Engineer: The target is an N-acetyltransferase from Nocardioides: MSEQVDVELDEARQRFVVTVDGVRAGYAGYELDGAVATLAVTVVDPAFGGRGLATRLADAAFEHARTSGWSVVPACSFMAAHVDKHPELADLVAR

The starting nanobody, numbered sequentially along its chain, is: QVQLVESGGGSVQAGGSLRLSCAASGNTISTYGVGWFRQAPGKEREGVAALTAGGVSTYYADSVKGRFTVSLDNAKNTVYLQMNSLKPEDTALYYCAADPVLKFVLSLKDYQYEYWGQGTQVTVSA

The two are predicted to dock like this:
């Protein structure tokens, strides 16, 4: 059976948090200015590396941006690379 | 869930030293990222020092580098802030804060911390 991976939004601390079987394994932090979200930090615990968790964080952040009317500044190297690989996200990127 | 209680504040003259303690209960503090913050009257709360889980890495605000040292005592489940060469501008209410997500990240941003103590006053007279 695969491990249970969940991503939850913590609005009070401005971060998306990924858990593996309930254990907090990483996060993507953002700074919100009006409707512009700057994604400047993506961290995955090395003990949970190699499992696509940073991608799960990016997927959740961009899905939230779509449903919330955010535009995104992909300010960390992971998020910038993620956008480059996924042209369908280009219209969420802040100009 | 962790509870934090600061102690060790007081009044000292400029040039003096104090050691603040942040005693944790309800969980093991060494599994959290920990920060020290301070707030002077009429000012915004600012980060002073941070340490990652287990005390592996530390970071300091420029205003306290070389004067303040943060450390962890696992046996006592306590984090310390050693404050040397104190100046009147160090006068503030000092807080410790902890967050389980920040265990690998040094942060001086107060909004990123979930658990907070009630603070201990430090007063430095000229």
């Amino acid at each position: 059976m695969s491990e249970q991976v969940d991503v939850e939004l913590d609005e009070a601390r401005q971060r998306f948090v990924v858990t593996v079987d309930g254990v907090r394994a990483g996060y993507a932090g953002y700074e919100l200015d009006g409707a512009v979200a700057t994604l400047a930090v993506t961290v995955v615990d090395p003990a949970f590396g190699g499992r696509g968790l940073a991608t799960r964080l990016a997927d959740a952040a961009f899905e939230h941006a779509r449903t919330s009317g955010w535009s995104v500044v992909p300010a960390c190297s992971f998020m910038a690379a993620h956008v480059d690989k996924h042209p369908e996200l280009a219209d969420l990127v802040a100009r | 869930q962790v509870q934090l209680v600061e102690s060790g504040g007081g009044s000292v003259q400029a040039g003096g030293s104090l050691r603040l303690s942040c005693a944790a209960s309800g969980n093991t503090i060494s599994t959290y990222g920990v920060g020290w913050f301070r707030q002077a009257p009429g000012k915004e709360r600012e980060g002073v020092a941070a340490l990652t889980a287990g005390g592996v890495s530390t970071y300091y605000a420029d205003s306290v580098k070389g004067r303040f040292t943060v450390s962890l005592d696992n046996a006592k489940n306590t984090v310390y802030l050693q404050m040397n060469s104190l100046k009147p501008e160090d006068t503030a209410l000092y807080y410790c804060a902890a967050d389980p997500v920040l265990k690998f990240v040094l942060s001086l941003k107060d909004y990123q911390y979930e658990y907070w103590g009630q603070g201990t006053q430090v007063t430095v007279s000229a």

Analyst: All structures and outcomes here are computed, not measured, and shifts in binding reflect how a structure prediction model rates each interface.

Engineer: What do K103N and Q112E, in the binder's CDR3 loop, do together?

Analyst: They are predicted to be harmless, with no clear gain, so the parent sequence stays. Binder position 103 gives up its salt bridge to target Asp45, while Glu112 keeps the backbone hydrogen bond to target Arg15. Elsewhere, binder Glu114 loses its salt bridge to target Arg24. Neither bridge appears essential.

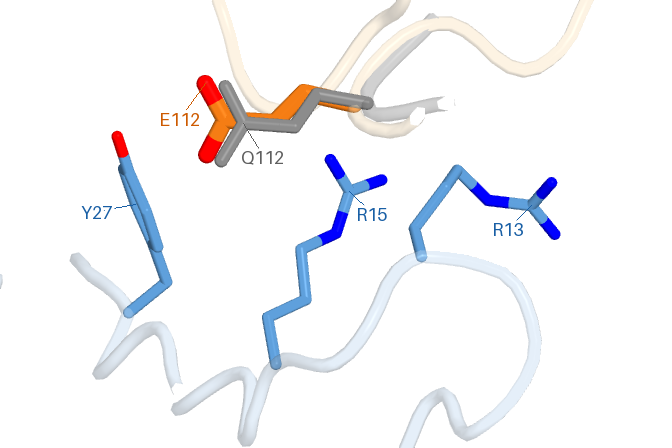
Q112E near target Arg13, Arg15 and Tyr27, with the old side chain gray, the new one orange and target residues blue. Each close-up shows one of several predicted models, with close polar atoms joined by dashes; some don't hold up in repeat predictions, and the text doesn't count them.

Engineer: How about V101W, Y111F and E114K, also in CDR3?

Analyst: Predicted affinity is higher, and this becomes the parent sequence. Binder Trp101 keeps valine's contacts with target Arg15, Arg24 and Tyr27 and adds Val17, Thr19 and Gly26, spreading across the target's strands. Binder Phe111 lacks tyrosine's hydrogen bond to target Glu31, and Lys114 gives up the Arg24 salt bridge and sits near the like-charged target Arg13. The broader packing may outweigh those costs, though the three changes aren't separated.

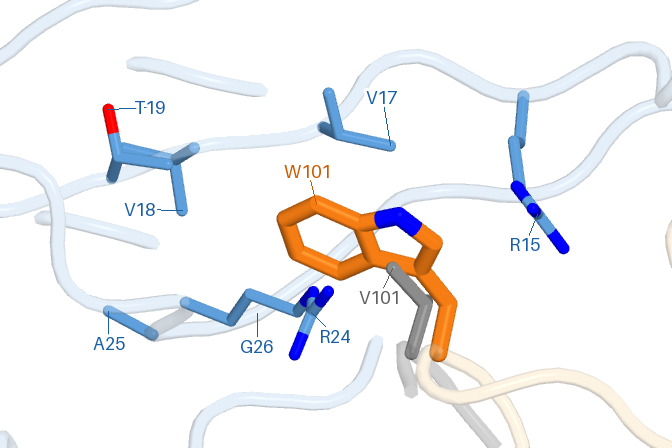
V101W beside target Arg15, Val17, Thr19, Arg24 and Gly26.

Engineer: What happens with W101Q?

Analyst: This variant is far less likely to bind, by the model, which finds no reliable placement for it. Glutamine is smaller and polar, and probably cannot replace the ring's broad packing. Trp101 stays.

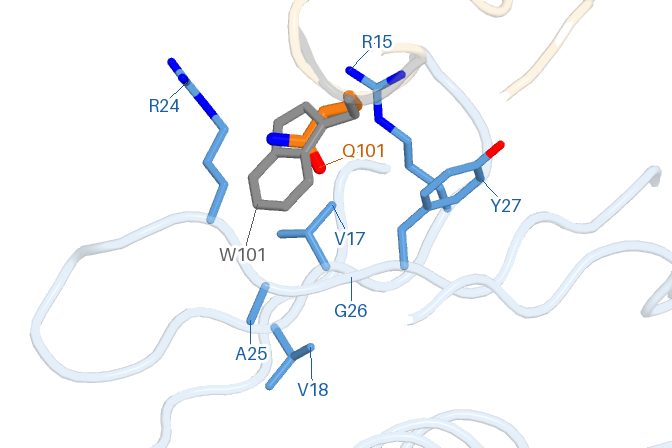
W101Q overlaid on the parent's pose, near target Arg15, Val17, Arg24 and Tyr27.

Engineer: And D99N, K103L and F104L in the same loop?

Analyst: They are predicted to be very harmful and are dropped. The docking becomes uncertain, so I can only say what is removed: the charges pairing binder Asp99 with target Arg15 and binder Lys103 with target Asp45, and the Phe104 ring against target Val43, Asp45 and Pro46. Losing Lys103 was tolerated earlier, which casts some suspicion on the other two changes.

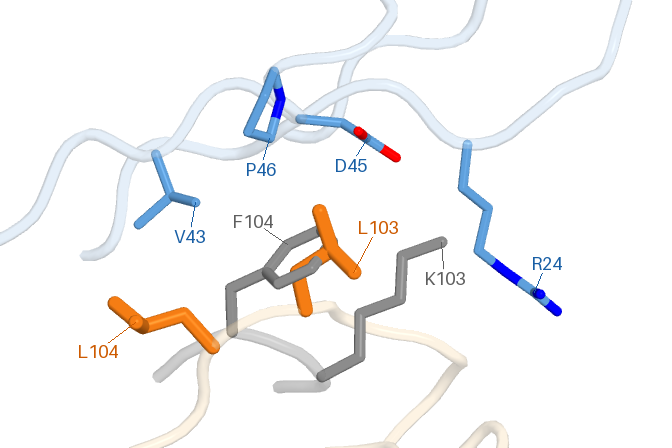
F104L and K103L overlaid on the parent's pose, near target Val43, Asp45 and Pro46.

Engineer: What about P100Q with W101M?

Analyst: Predicted affinity is much lower, with no dependable binding arrangement, and the parent sequence stands. Binder Pro100 lies against target Arg24 and restricts the loop's backbone, while Trp101 offers a rigid, flat surface. Both replacements are flexible, and either could be responsible.

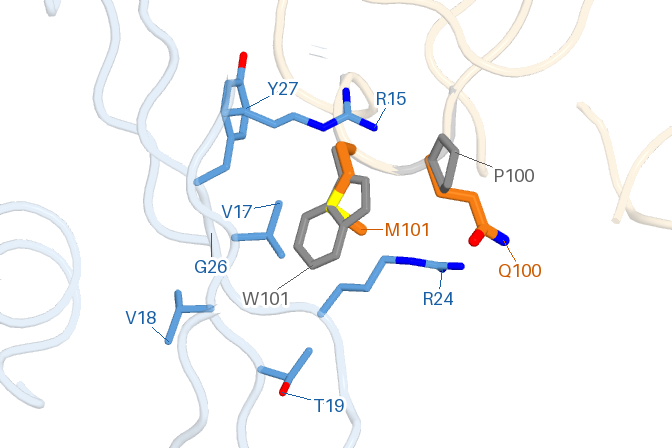
W101M and P100Q overlaid on the parent's pose, near target Arg15, Val17 and Arg24.

Engineer: How does W101L fare?

Analyst: It is less likely to bind, by the model, so tryptophan remains. Binder Leu101 still meets target Arg15, Val17, Arg24 and Tyr27, but misses Thr19 and Gly26. A hydrophobic side chain seems enough to hold the pose, with tryptophan's extra reach improving it.

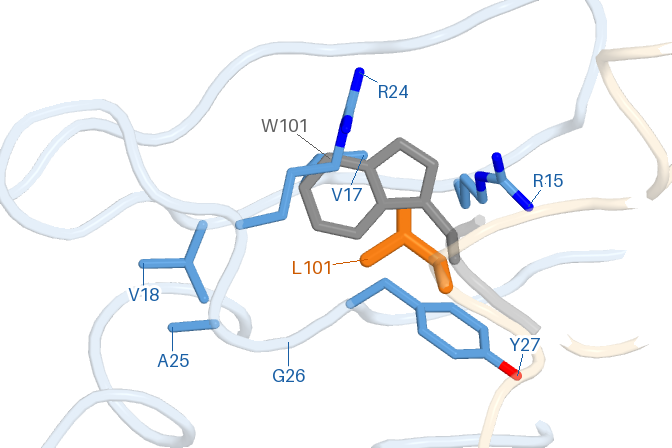
W101L among target Arg15, Val17, Arg24 and Tyr27.

Engineer: Farther along CDR3, what does L106P do?

Analyst: It is predicted to be very helpful and joins the parent sequence. Neither leucine nor proline touches the target consistently. Binder Leu102 gains packing on target Tyr27 as Val105 loses it, and binder Phe111 leaves target Arg13. Those shifts don't explain so large a gain; proline may steady the loop in a suitable shape.

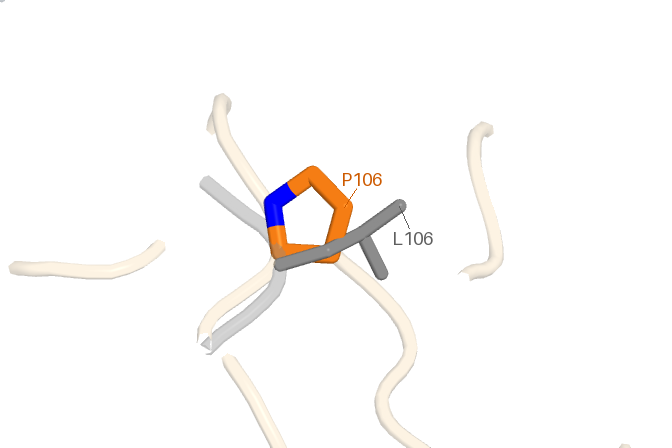
L106P, with no target residue close enough to be drawn.

Engineer: What is the result of L102N?

Analyst: Predicted affinity is lower, so Leu102 is kept. Binder Asn102 trades packing on target Tyr27 for a hydrogen bond to target Arg15, and binder Phe104 shifts from target Pro46 toward Gly26 and Tyr27. The new bond, which competes with water, may be worth less than leucine's nonpolar contact.

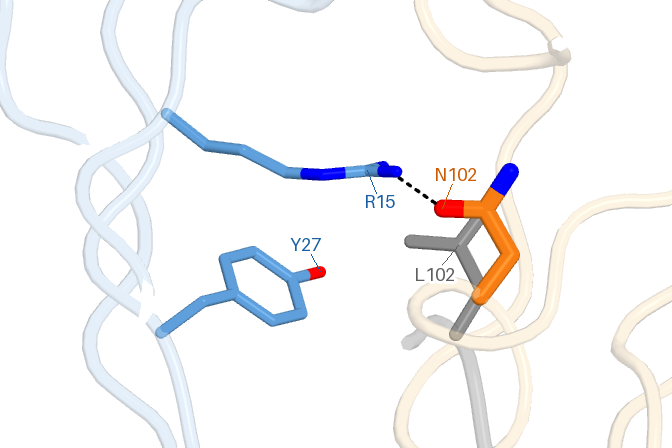
L102N beside target Arg15 and Tyr27.

Engineer: And Q112R?

Analyst: The variant is more likely to bind, by the model, and becomes the parent sequence. Binder Arg112 retains the backbone hydrogen bond to target Arg15, adds hydrogen bonds to the backbone of target Arg13, Gln14 and Tyr30, and rests on Gly29. Binder Phe111 loses contact with target Glu31. Arginine's length and multiple donors probably let it reach backbone oxygens that glutamine misses, despite the target's nearby positive charges.

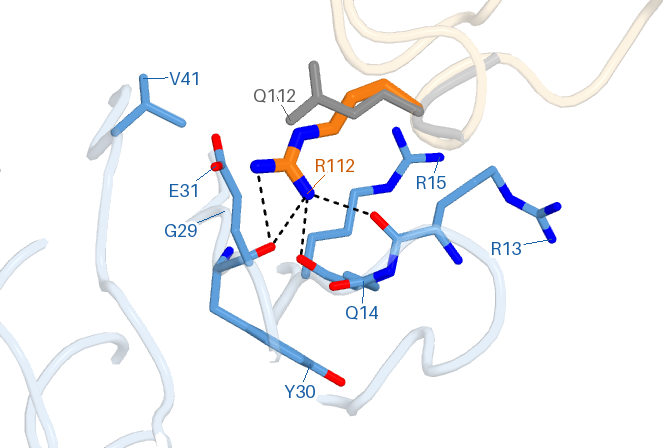
Q112R among target Arg13, Gln14, Arg15, Gly29 and Tyr30.

Engineer: How do D99R, R112E and Y113D come out?

Analyst: They are predicted to be strongly harmful, leaving no convincing complex, and none is kept. Binder Arg99 would face a like charge in target Arg15, and Glu112 cannot donate arginine's side-chain hydrogen bonds. Binder Tyr113 only grazes target Arg13. Glu112 was tolerated in an earlier background, so it may not explain the collapse alone.

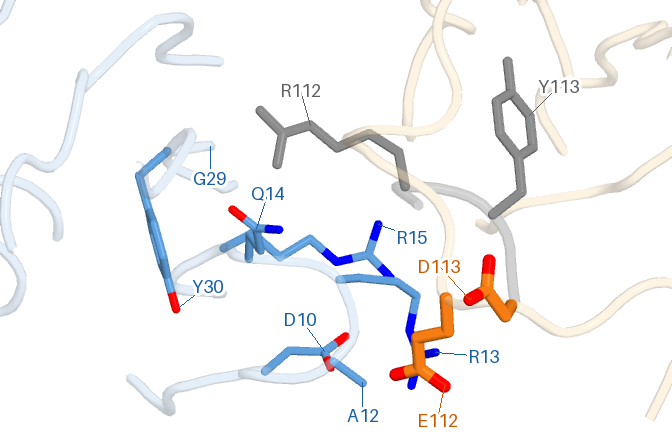
R112E and Y113D overlaid on the parent's pose, near target Arg13, Gln14, Arg15 and Tyr30.

Engineer: What does V105M do?

Analyst: It lowers predicted affinity, so valine stays. Binder Met105 keeps the contact with target Val43 and reaches Val41, but neighboring Phe104 loses target Pro46. A longer, floppier side chain may disturb the local fit more than its added contact repays.

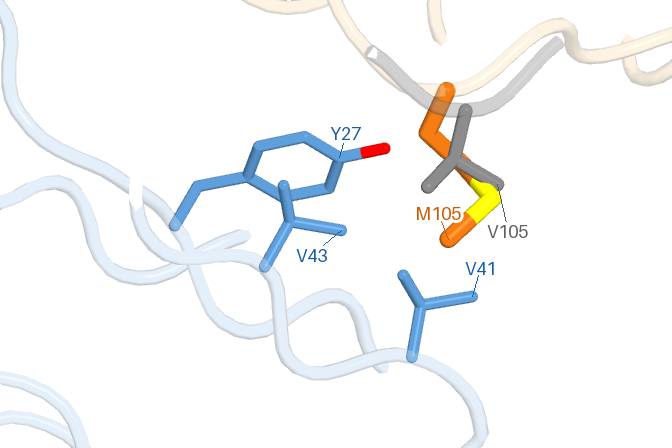
V105M near target Tyr27, Val41 and Val43.

Engineer: How about V56I in CDR2, together with F104W?

Analyst: The pair is predicted to be helpful, and both enter the parent sequence. Binder Trp104 keeps target Val43 and Asp45, leaves Pro46, and spreads over Arg24, Ala25, Gly26 and Tyr27. It also hydrogen-bonds to Asp45, and tryptophan has a ring donor that phenylalanine lacks. Binder position 56 has no lasting target contact either way, so Trp104 is the likelier contributor, though it isn't tested alone.

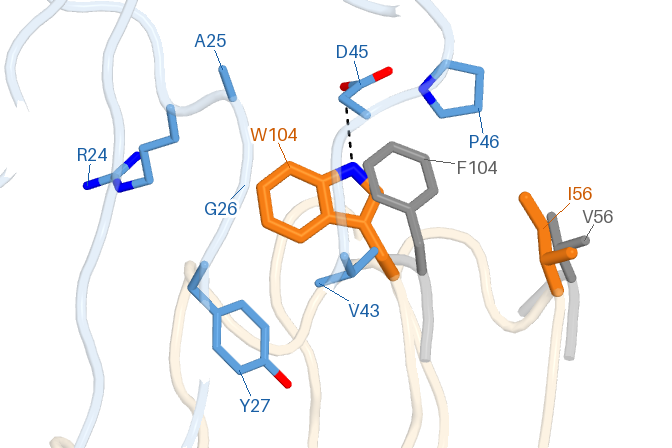
F104W and V56I, with target Arg24, Gly26, Tyr27, Val43 and Asp45.

Engineer: What comes of D99N, F111L and R112D?

Analyst: This variant is much less likely to bind, by the model, and is set aside without a trustworthy pose. It neutralizes the binder's partner for target Arg15, removes the ring against target Gln14, and swaps Arg112's donors for a short acid. The blame can't be divided among them.

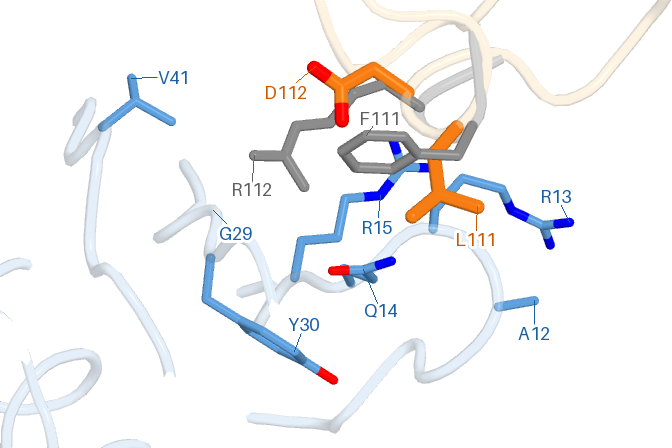
R112D and F111L overlaid on the parent's pose, near target Arg13, Gln14, Arg15 and Tyr30.

Engineer: And R112L by itself?

Analyst: Predicted affinity falls sharply, the model cannot settle on a placement, and Arg112 stays. Leucine's side chain offers no hydrogen bonds to the target backbone. Since glutamine and glutamate both allowed docking in earlier backgrounds, I infer that this site suits long polar side chains and dislikes a branched, greasy one.

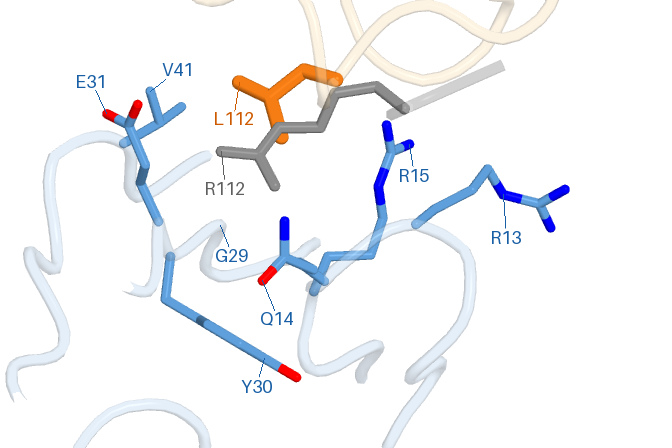
R112L near target Arg13, Gln14, Arg15, Gly29 and Tyr30.

Engineer: What about D99N, F111R and R112A?

Analyst: The set is predicted to be severely harmful, with the docking unresolved, so the parent sequence holds. Binder Ala112 is too short for arginine's hydrogen bonds, Arg111 replaces the ring on target Gln14 with a charge, and Asn99 cannot form the salt bridge to target Arg15. Every variant altering Asp99 fares badly, but always alongside other changes.

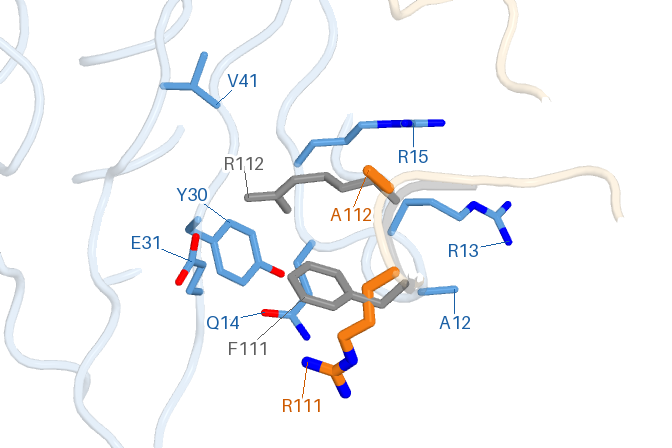
R112A and F111R overlaid on the parent's pose, near target Arg13, Gln14, Tyr30 and Glu31.

Engineer: How do W101Y, L102V and Y113F fare?

Analyst: Predicted affinity is far lower, no credible pose emerges, and they are discarded. Binder Tyr101 is smaller than tryptophan, which by now also touches target Val18, and Val102 may fall short of target Tyr27. Binder position 113 loses only a hydroxyl at the interface's edge. Each change looks conservative, yet the combination isn't tolerated.

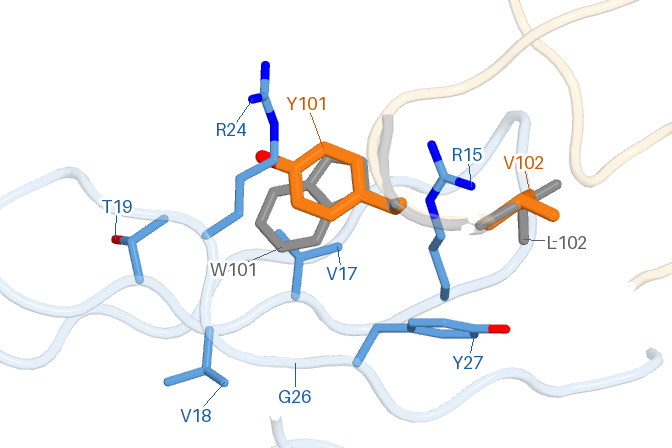
W101Y and L102V overlaid on the parent's pose, near target Arg15, Val17, Arg24 and Tyr27.

Engineer: Which design is best overall?

Analyst: The one carrying V56I, V101W, F104W, L106P, Y111F, Q112R and E114K. It has a confidently modelled interface and much higher predicted affinity than the start: QVQLVESGGGSVQAGGSLRLSCAASGNTISTYGVGWFRQAPGKEREGVAALTAGGISTYYADSVKGRFTVSLDNAKNTVYLQMNSLKPEDTALYYCAADPWLKWVPSLKDFRYKYWGQGTQVTVSA

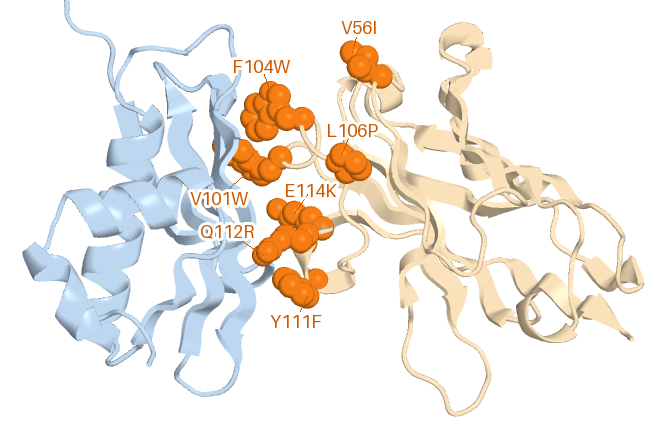
The final complex, with the target pale blue, the binder pale orange and side chains differing from the start as orange spheres.

Engineer: So what does this target want from a binder?

Analyst: The predictions favor a CDR3 that covers the target's strands with broad rings. That means tryptophan at binder position 101, spanning target Arg15, Val17 and Arg24, and probably another at 104, reaching from Gly26 to Asp45. They favor binder Leu102 against target Tyr27, compact Val105 against target Val43, Arg112 bonding to the target backbone, and Pro106, perhaps for loop shape.

Binder Asp99 and Lys109 pair with target Arg15 and Glu31, while binder Pro100 and Phe111 pack on target Arg24 and Gln14. These seem worth keeping, though none is tested alone. The predictions disfavor smaller or polar side chains at 101, asparagine at 102, methionine at 105 and leucine at 112, and they show that an added contact can still come with a poorer overall fit.